Target, a SnoaL-like domain-containing protein from saccharomyceta: MSSIEEQNKAMVAEYFEHYWGKANLDIVDKLCSDDFVINYSMQGPWKGKEAAKSMLSEFKEAFPNISFRAYQHPLIAEGPYVVGRWIGGGNPNTGKEMYFSDTTIFTLRDGKIVDETGEEGALTALQQLGLVQGPNPGKEVRYQLE

Starting minibinder, 72 residues: SDEEKIDRVAELFARAKTPEERDRAVRVARRLLKEKGTPNLALAENVLEQLAKNDGKNPATARWFLRMFIRR

Computed backbone of the complex, before any changes:
Amino acid sequence: MSSIEEQNKAMVAEYFEHYWGKANLDIVDKLCSDDFVINYSMQGPWKGKEAAKSMLSEFKEAFPNISFRAYQHPLIAEGPYVVGRWIGGGNPNTGKEMYFSDTTIFTLRDGKIVDETGEEGALTALQQLGLVQGPNPGKEVRYQLE
Amino acid sequence: SDEEKIDRVAELFARAKTPEERDRAVRVARRLLKEKGTPNLALAENVLEQLAKNDGKNPATARWFLRMFIRR
């Protein structure tokens, strides 16, 4: 794995810890390009640094008790891309614990993060909240916690 | 704009305190979903109905789900 790929993984790890982990919006100014885009299956695209800050603020307002951390696998880098697995969870005001995971591909260019594109497990989150009935045969959380 | 309509419906959910007010919020949301041609309308209506029963006080939560169903 090249030195640039190790640097890219370190940048994504720092970004994720501060942005998603700590809701530190200033990390966007430090690590992201002016044309940074966040795009997730449920919400997107959010284009530009100010839109990215708004996205996180709106998410934390909607789900104030959810926190995120690395999940399952170390970061994987190939060329300008970094892939990570993450888990979010906690008590989102329903009185039940619930967890969902996501997979995110980051694109880096010229030492900056230019794109965050991800896919989150929204269906299982809705099922755990009792908002959707589905074909999932189990009702238990299906994540390897700890 | 779609964002303005979403914001207005989310406020109806946040301010709804009686069963009648909650039913009204769901009816207005259904109208918007139908206007926008939301795929799988029955699923969206069920989620909004359950959301109205469980959490009518946080407009950010309602807005998040409305955007998920209405986007375009």
């Amino acid at each position: 794995m090249s030195s640039i790929e190790e640097q890219n993984k370190a940048m994504v790890a720092e970004y994720f810890e501060h942005y998603w982990g700590k809701a530190n919006l200033d990390i966007v100014d430090k690590l992201c390009s002016d044309d940074f885009v966040i795009n997730y299956s449920m919400q997107g695209p959010w284009k530009g640094k100010e839109a990215a800050k708004s996205m996180l603020s709106e998410f934390k307002e909607a789900f104030p008790n959810i926190s995120f951390r690395a999940y399952q696998h170390p970061l994987i880098a190939e060329g300008p891309y970094v892939v990570g697995r993450w888990i979010g969870g906690g008590n989102p005001n329903t009185g039940k614990e619930m967890y969902f995971s996501d997979t995110t591909i980051f694109t880096l260019r010229d030492g900056k993060i230019v794109d965050e594109t991800g896919e989150e497990g929204a269906l299982t989150a809705l099922q755990q909240l009792g908002l959707v009935q589905g074909p999932n045969p189990g009702k238990e959380v299906r994540y390897q916690l700890e | 704009s779609d964002e303005e309509k979403i914001d207005r419906v989310a406020e109806l959910f946040a301010r709804a305190k009686t069963p009648e007010e909650r039913d009204r919020a769901v009816r207005v949301a259904r109208r918007l979903l139908k206007e926008k041609g939301t795929p799988n309308l029955a699923l969206a209506e069920n989620v909004l109905e359950q959301l109205a029963k469980n959490d009518g006080k946080n407009p950010a939560t309602a807005r998040w789900f409305l955007r998920m169903f209405i986007r375009r």

The site is a largely hydrophobic patch with an acidic edge. From binder helix 3, L43, N46, V47 and Q50 meet the target loop at L131 and V132. From helix 4, W64, F65 and M68 lie against target M42, Q43, F59, A62, F63, L126 and L131, while binder R63 and R67 form salt bridges with target E61 and E58, respectively.

All structures and binding effects here are computed and would need testing by experiment. Each mutant is made from the best design so far, the parent, and replaces it only if predicted to bind better.

With R63M, the binder is expected to bind about as tightly as the parent. The helix 4 arginine gives up its salt bridge to target E61, and methionine finds no lasting partner. The bridge may be dispensable, or new packing elsewhere, such as binder L43 on target L126, may offset its loss.

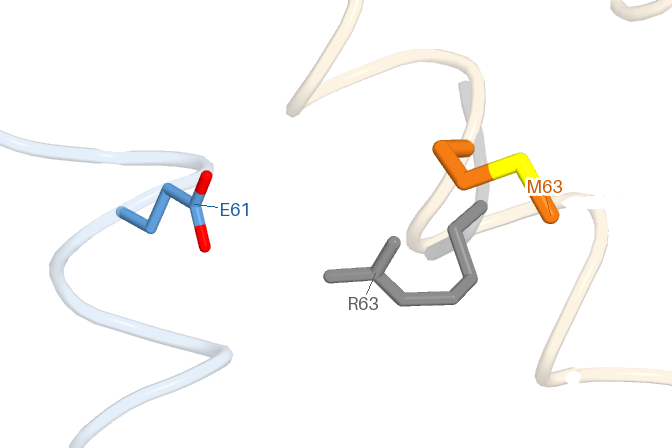
R63M beside target E61, with the old side chain gray, the new one orange and target residues blue. Each close-up shows one of several predicted models, with close polar atoms joined by dashes; the text counts only contacts that most of the models share.

The L51F/R67E/R71F mutant is predicted to be a weaker binder than the parent. It cannot be placed on the target with confidence, so its contacts are unknown. R67E puts an acid where arginine paired with target E58, which suggests repulsion, but the phenylalanines replacing L51 and R71, both only marginally in contact before, could also be responsible.

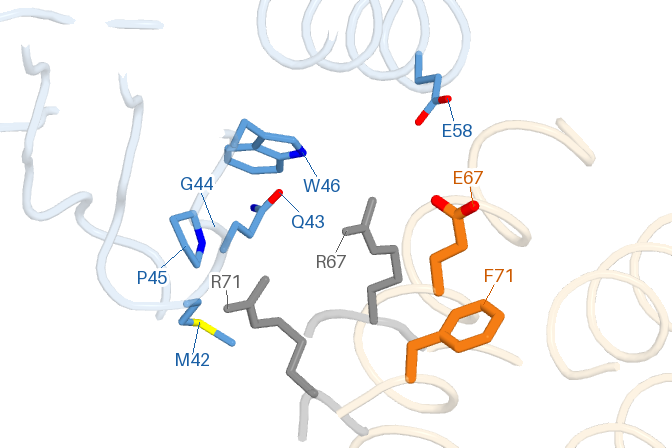
R67E and R71F with target M42, Q43, G44, P45, W46 and E58.

As a variant of the parent, N46Q is computed to be about equally effective. The longer amide on helix 3 loses asparagine's hydrogen bond to the target L131 backbone and only grazes L131, V132 and Q133. That bond appears to contribute little.

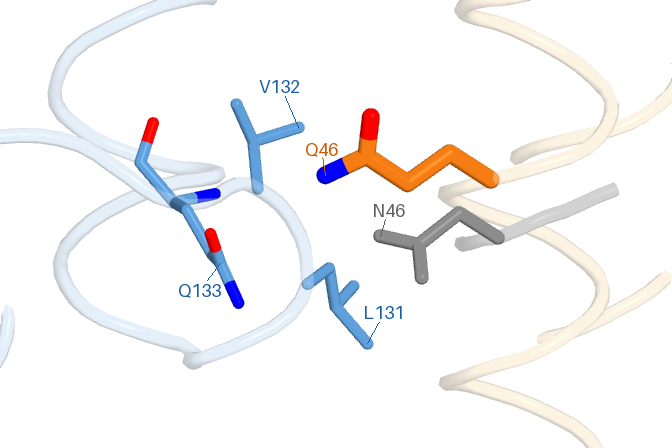
N46Q with target L131, V132 and Q133.

T61L is predicted to associate with the target about as readily as the parent. On helix 4, threonine hydrogen-bonds to the backbone of target A62 and rests against F63. Leucine cannot make that bond but covers both residues, so added nonpolar contact may balance the polar loss.

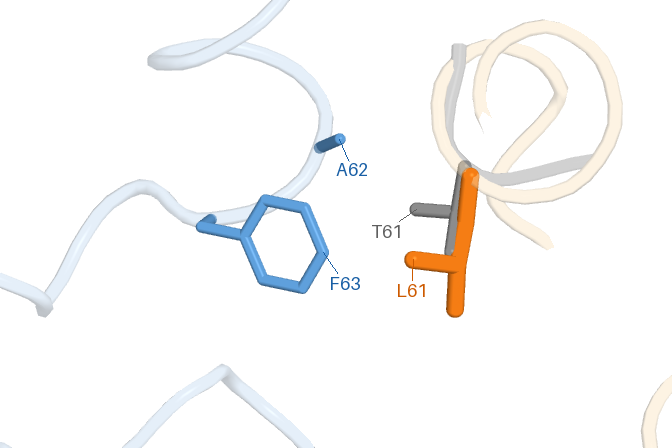
T61L with target A62 and F63.

By prediction, V47L/R71Q probably leaves affinity much as it is. The larger leucine on helix 3 sits against target L131 just as valine does, and glutamine drops R71's faint contact with target G44. Neither change brings its position a new partner.

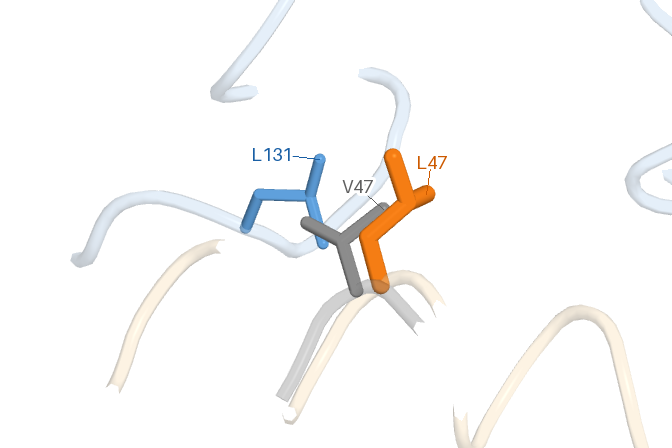
V47L with target L131, the old binder overlaid on the new pose.

With T61Q, the binder is expected to bind more tightly. Glutamine keeps the hydrogen bond to the target A62 backbone and packs against both A62 and F63. It seems to combine threonine's polar bond with leucine's coverage, which would explain why it helps where leucine does not. Binder W64 also shifts its packing from target A62 to M55. T61Q becomes the parent.

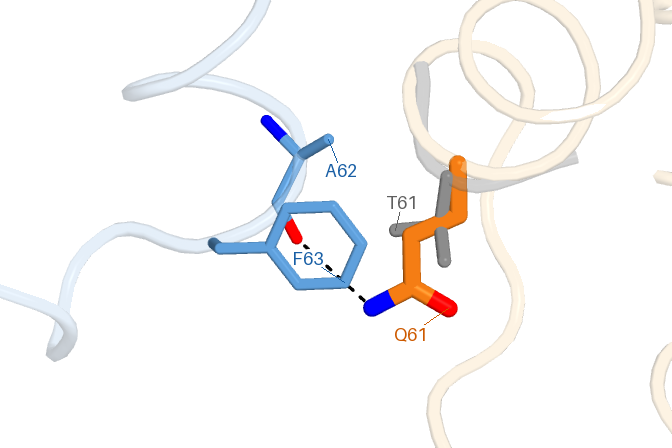
T61Q with target A62 and F63.

The N46V mutant is modelled as roughly equivalent to the parent. In this background asparagine only brushes target L131 and V132, and valine does the same, so there is little to lose or gain at this position.

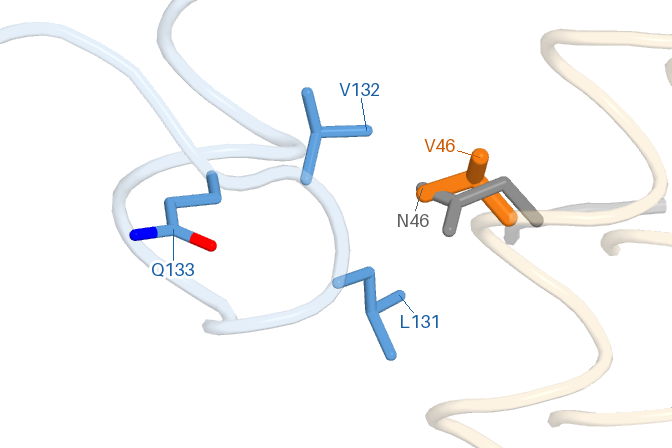
N46V with target L131, V132 and Q133.

As a variant of the parent, F65L/R71N/R72Q is predicted to bind about equally well. Leucine retains only a trace of the ring's packing on target F63, L126 and L131. Binder position 71 lets go of target W46, and position 72 loses a hydrogen bond to the target S41 backbone. The contacts do not explain why these losses are tolerated.

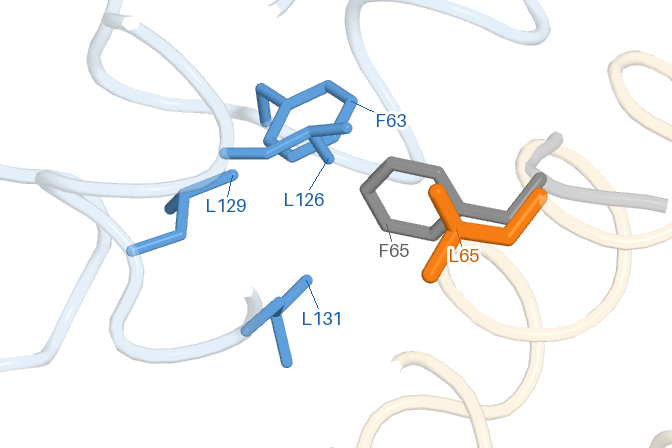
F65L with target F63, L126, L129 and L131.

Q50N is predicted to associate more readily than the parent. Glutamine on helix 3 simply leans on target L131, whereas asparagine, a methylene shorter, keeps that packing and adds a hydrogen bond to the L131 backbone. The shorter reach probably sets the amide at a better distance from the loop. Q50N is carried forward.

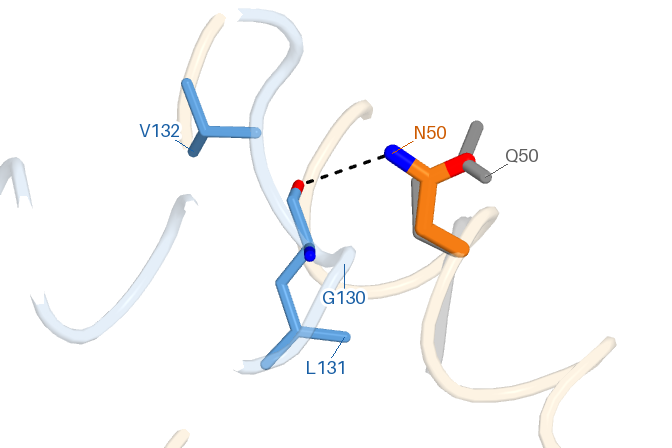
Q50N with target G130, L131 and V132.

In the calculation, N46E/W64F/R72Q raises affinity. Binder E46 hydrogen-bonds to the target Q133 backbone, where asparagine only skimmed L131, and Q72 goes from arginine's slight contact with target G44 to a hydrogen bond with the M42 backbone. On helix 4, the smaller ring of F64 gives up tryptophan's contacts with target Q43, M55 and E58, keeps F59 and F63, and adds A62. The new bonds or a neater aromatic fit could account for the gain, and no change can be credited alone. This mutant becomes the parent.

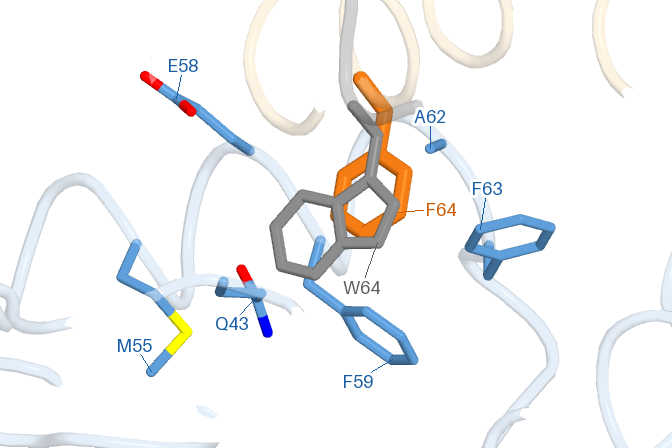
W64F with target Q43, M55, E58, F59, A62 and F63.

With G56A, the binder is expected to bind about as tightly as before. The position lies in the loop between helices 3 and 4, and neither residue makes a steady contact with the target. The loop appears to accept the extra methyl group.

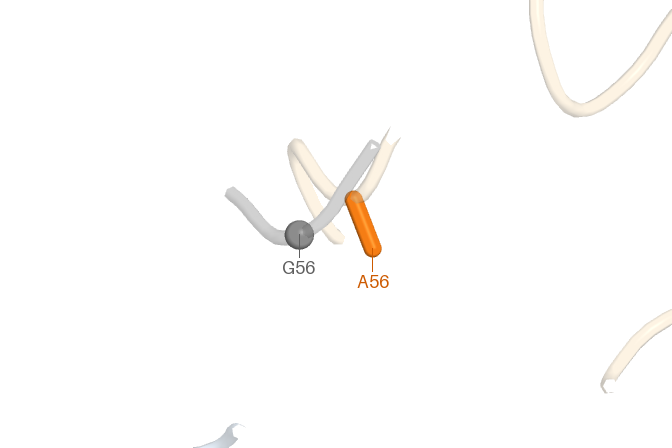
G56A, with no target residue near enough to be drawn.

The G56A/F65L mutant is computed to be a weaker binder than the parent. A56 again stays clear of the target, while leucine replaces the ring's packing on target F63, L126 and L131 with a glancing touch of L131. Since G56A alone is neutral, F65L is the likely cause. Its earlier tolerance came with different companion changes and with W64 next door, so the need for this ring may depend on its surroundings.

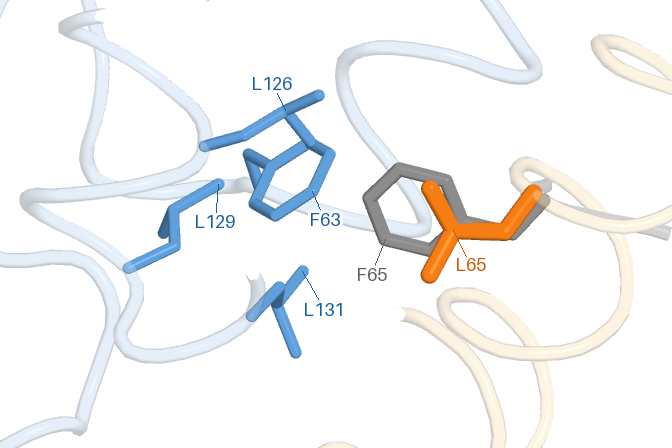
F65L with target F63, L126, L129 and L131.

As a variant of the parent, G56A/R71N is predicted to be similarly effective. A56 remains out of contact. Near the end of helix 4, asparagine loses arginine's hydrogen bond to the target P45 backbone and its packing on W46, and only grazes G44. Binder R67 moves against target W46, which may compensate.

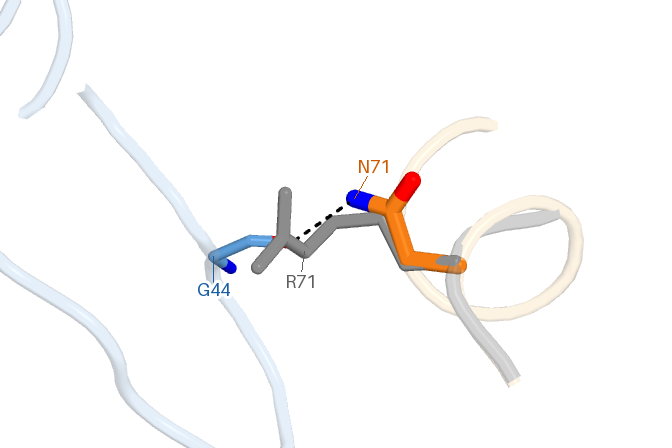
R71N with target G44, the old binder overlaid on the new pose.

E46R/N58A is predicted to associate far less readily than the parent. Reversing the charge at binder position 46 removes the hydrogen bond to the target Q133 backbone, and alanine ends N58's light contact with target E61 and A62. These losses seem small for so large a drop, given that uncharged residues at position 46 were tolerated earlier. Arginine may be unwelcome there, or N58 may help shape the loop entering helix 4, but the two cannot be separated.

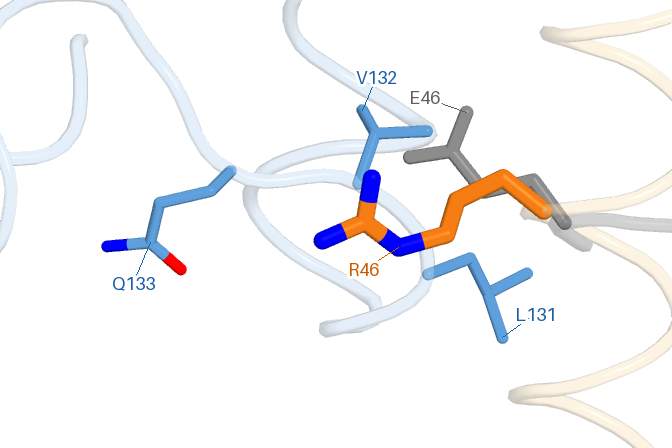
E46R with target L131, V132 and Q133.

By prediction, N50F lowers affinity sharply. The ring packs against target T94 and L131 but cannot supply asparagine's hydrogen bond to the L131 backbone, and binder E46 loses its bond to target Q133 as well. Glutamine also lacked the L131 bond, so the size of this drop suggests that bulk additionally disturbs how helix 3 sits on the loop.

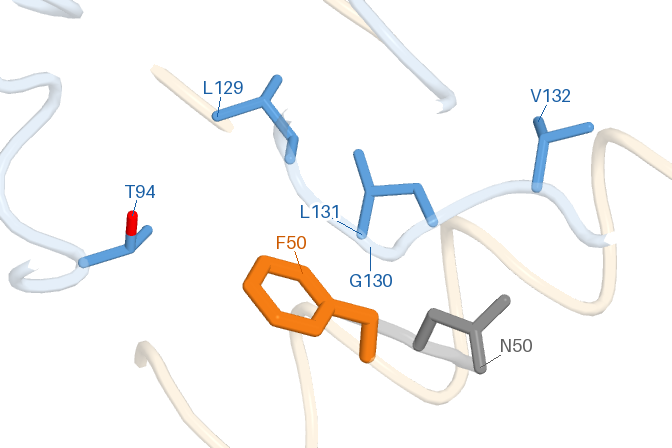
N50F with target T94, L129, G130, L131 and V132.

With Q61F/F65L/R71Y, the binder is expected to bind less tightly. F61 spreads over target A62, F63, T94, L129 and L131 but forfeits the hydrogen bond to the A62 backbone. L65 holds only target L131, and Y71 gives up the contacts with target P45 and W46. F65L already appears costly in this parent, so the effect of F61 is unclear, beyond its broader packing failing to rescue the mutant.

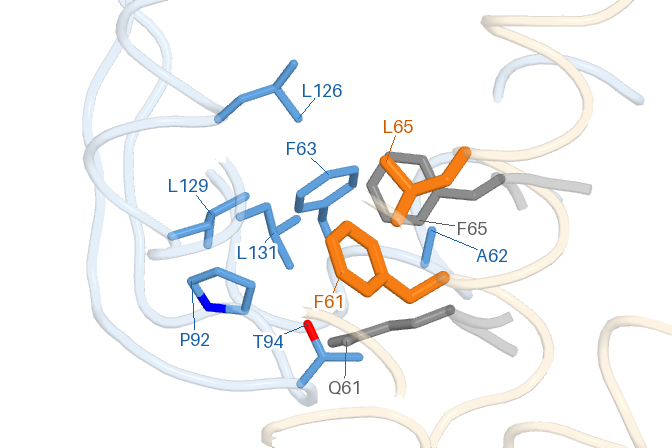
Q61F and F65L with target A62, F63, P92, T94, L126, L129 and L131.

The G56A/K57F mutant is modelled as a stronger binder than the parent. A stretch of loop that had no steady target contact now joins the interface, with F57 against target T94 and L131 and A56 against T94. Binder Q61 also gains a hydrogen bond to the target P92 backbone. G56A alone is neutral, so the gain probably comes from the ring covering nonpolar surface that lysine left unused, perhaps with help from the alanine. Both changes are carried forward.

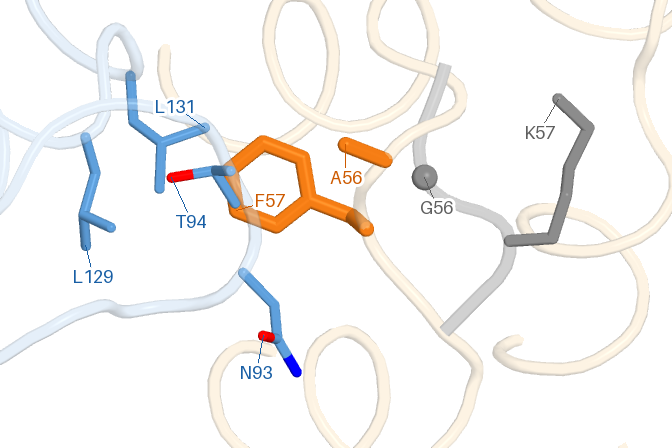
K57F and G56A with target N93, T94, L129 and L131, the old binder overlaid on the new pose.

As a variant of the parent, V28A/R71N is predicted to be a weaker binder. R71 here packs on target W46 and forms a salt bridge with E58, whereas asparagine only skims G44 and W46. Binder A56 and F57 also slip off target T94. R71N was tolerated when arginine lacked that bridge, so it may matter more now. Alternatively V28A, on helix 2 and without target contact, may loosen the binder's fold.

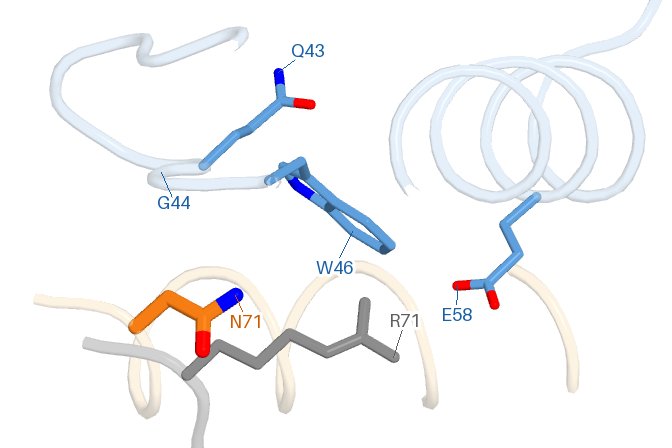
R71N with target Q43, G44, W46 and E58.

V47T/L51A/R71Q is predicted to associate much less readily than the parent. Threonine keeps valine's contact with target L131 but loses L126, and A51, like leucine, hardly reaches L131. Q71 gives up target W46 and E58, and binder F57 comes away from target T94 and L131. A smaller, more polar face on helix 3 may no longer support the loop, though the loss of R71 could share the blame.

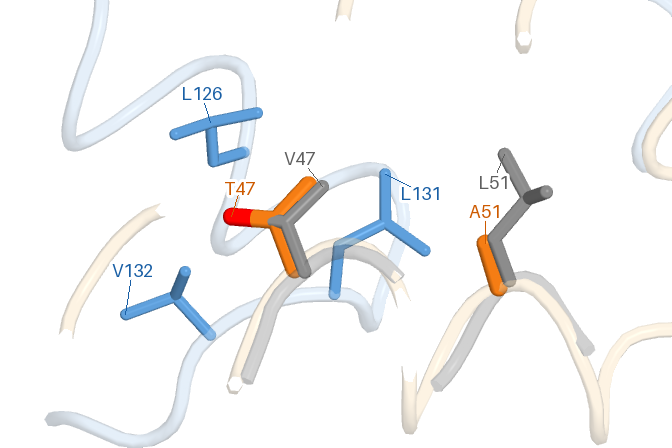
V47T and L51A with target L126, L131 and V132.

The best design carries N46E/Q50N/G56A/K57F/T61Q/W64F/R72Q. It is predicted to bind far better than the starting design, with a confidently modelled interface.

Final sequence: SDEEKIDRVAELFARAKTPEERDRAVRVARRLLKEKGTPNLALAEEVLENLAKNDAFNPAQARFFLRMFIRQ

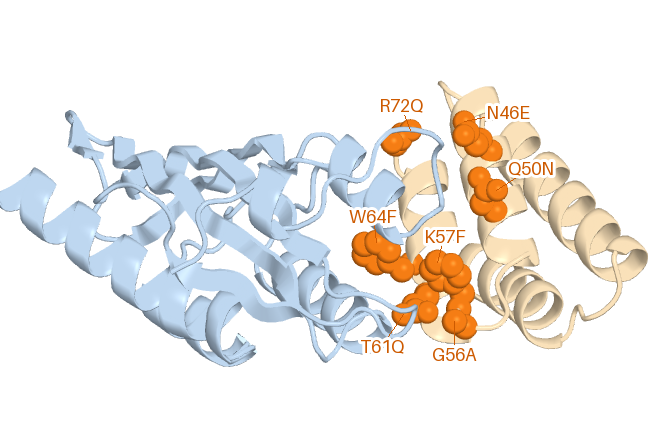
The final complex, with the target pale blue, the binder pale orange and the side chains that differ from the start as orange spheres.

For this target, the predictions favor hydrophobic cover of the patch at F59, F63, L126 and L131, bordered by hydrogen bonds to exposed backbone. On the binder, the cover comes from aromatic rings at 64 and 65, an aliphatic residue at 47, M68 against target M42, and a loop phenylalanine at 57 reaching target T94 and L131. The clearest polar preferences are a short amide at binder 50, for the target L131 backbone, and a longer one at 61, for the A62 and P92 backbones. Binder E46 adds a bond to target Q133, though its separate worth is untested. Arginines at 67 and 71 suit target E58, with R71 also lying on W46, while the salt bridge from binder R63 looks less important.

The predictions argue most clearly against a bulky ring at binder 50, and against shrinking F65 once F64 is in place. With less certainty, because the changes came in groups, they disfavor an acid at 67, arginine at 46 together with the loss of N58, and trimming or adding polarity at 47 and 51. They also favor keeping R71 once it pairs with target E58.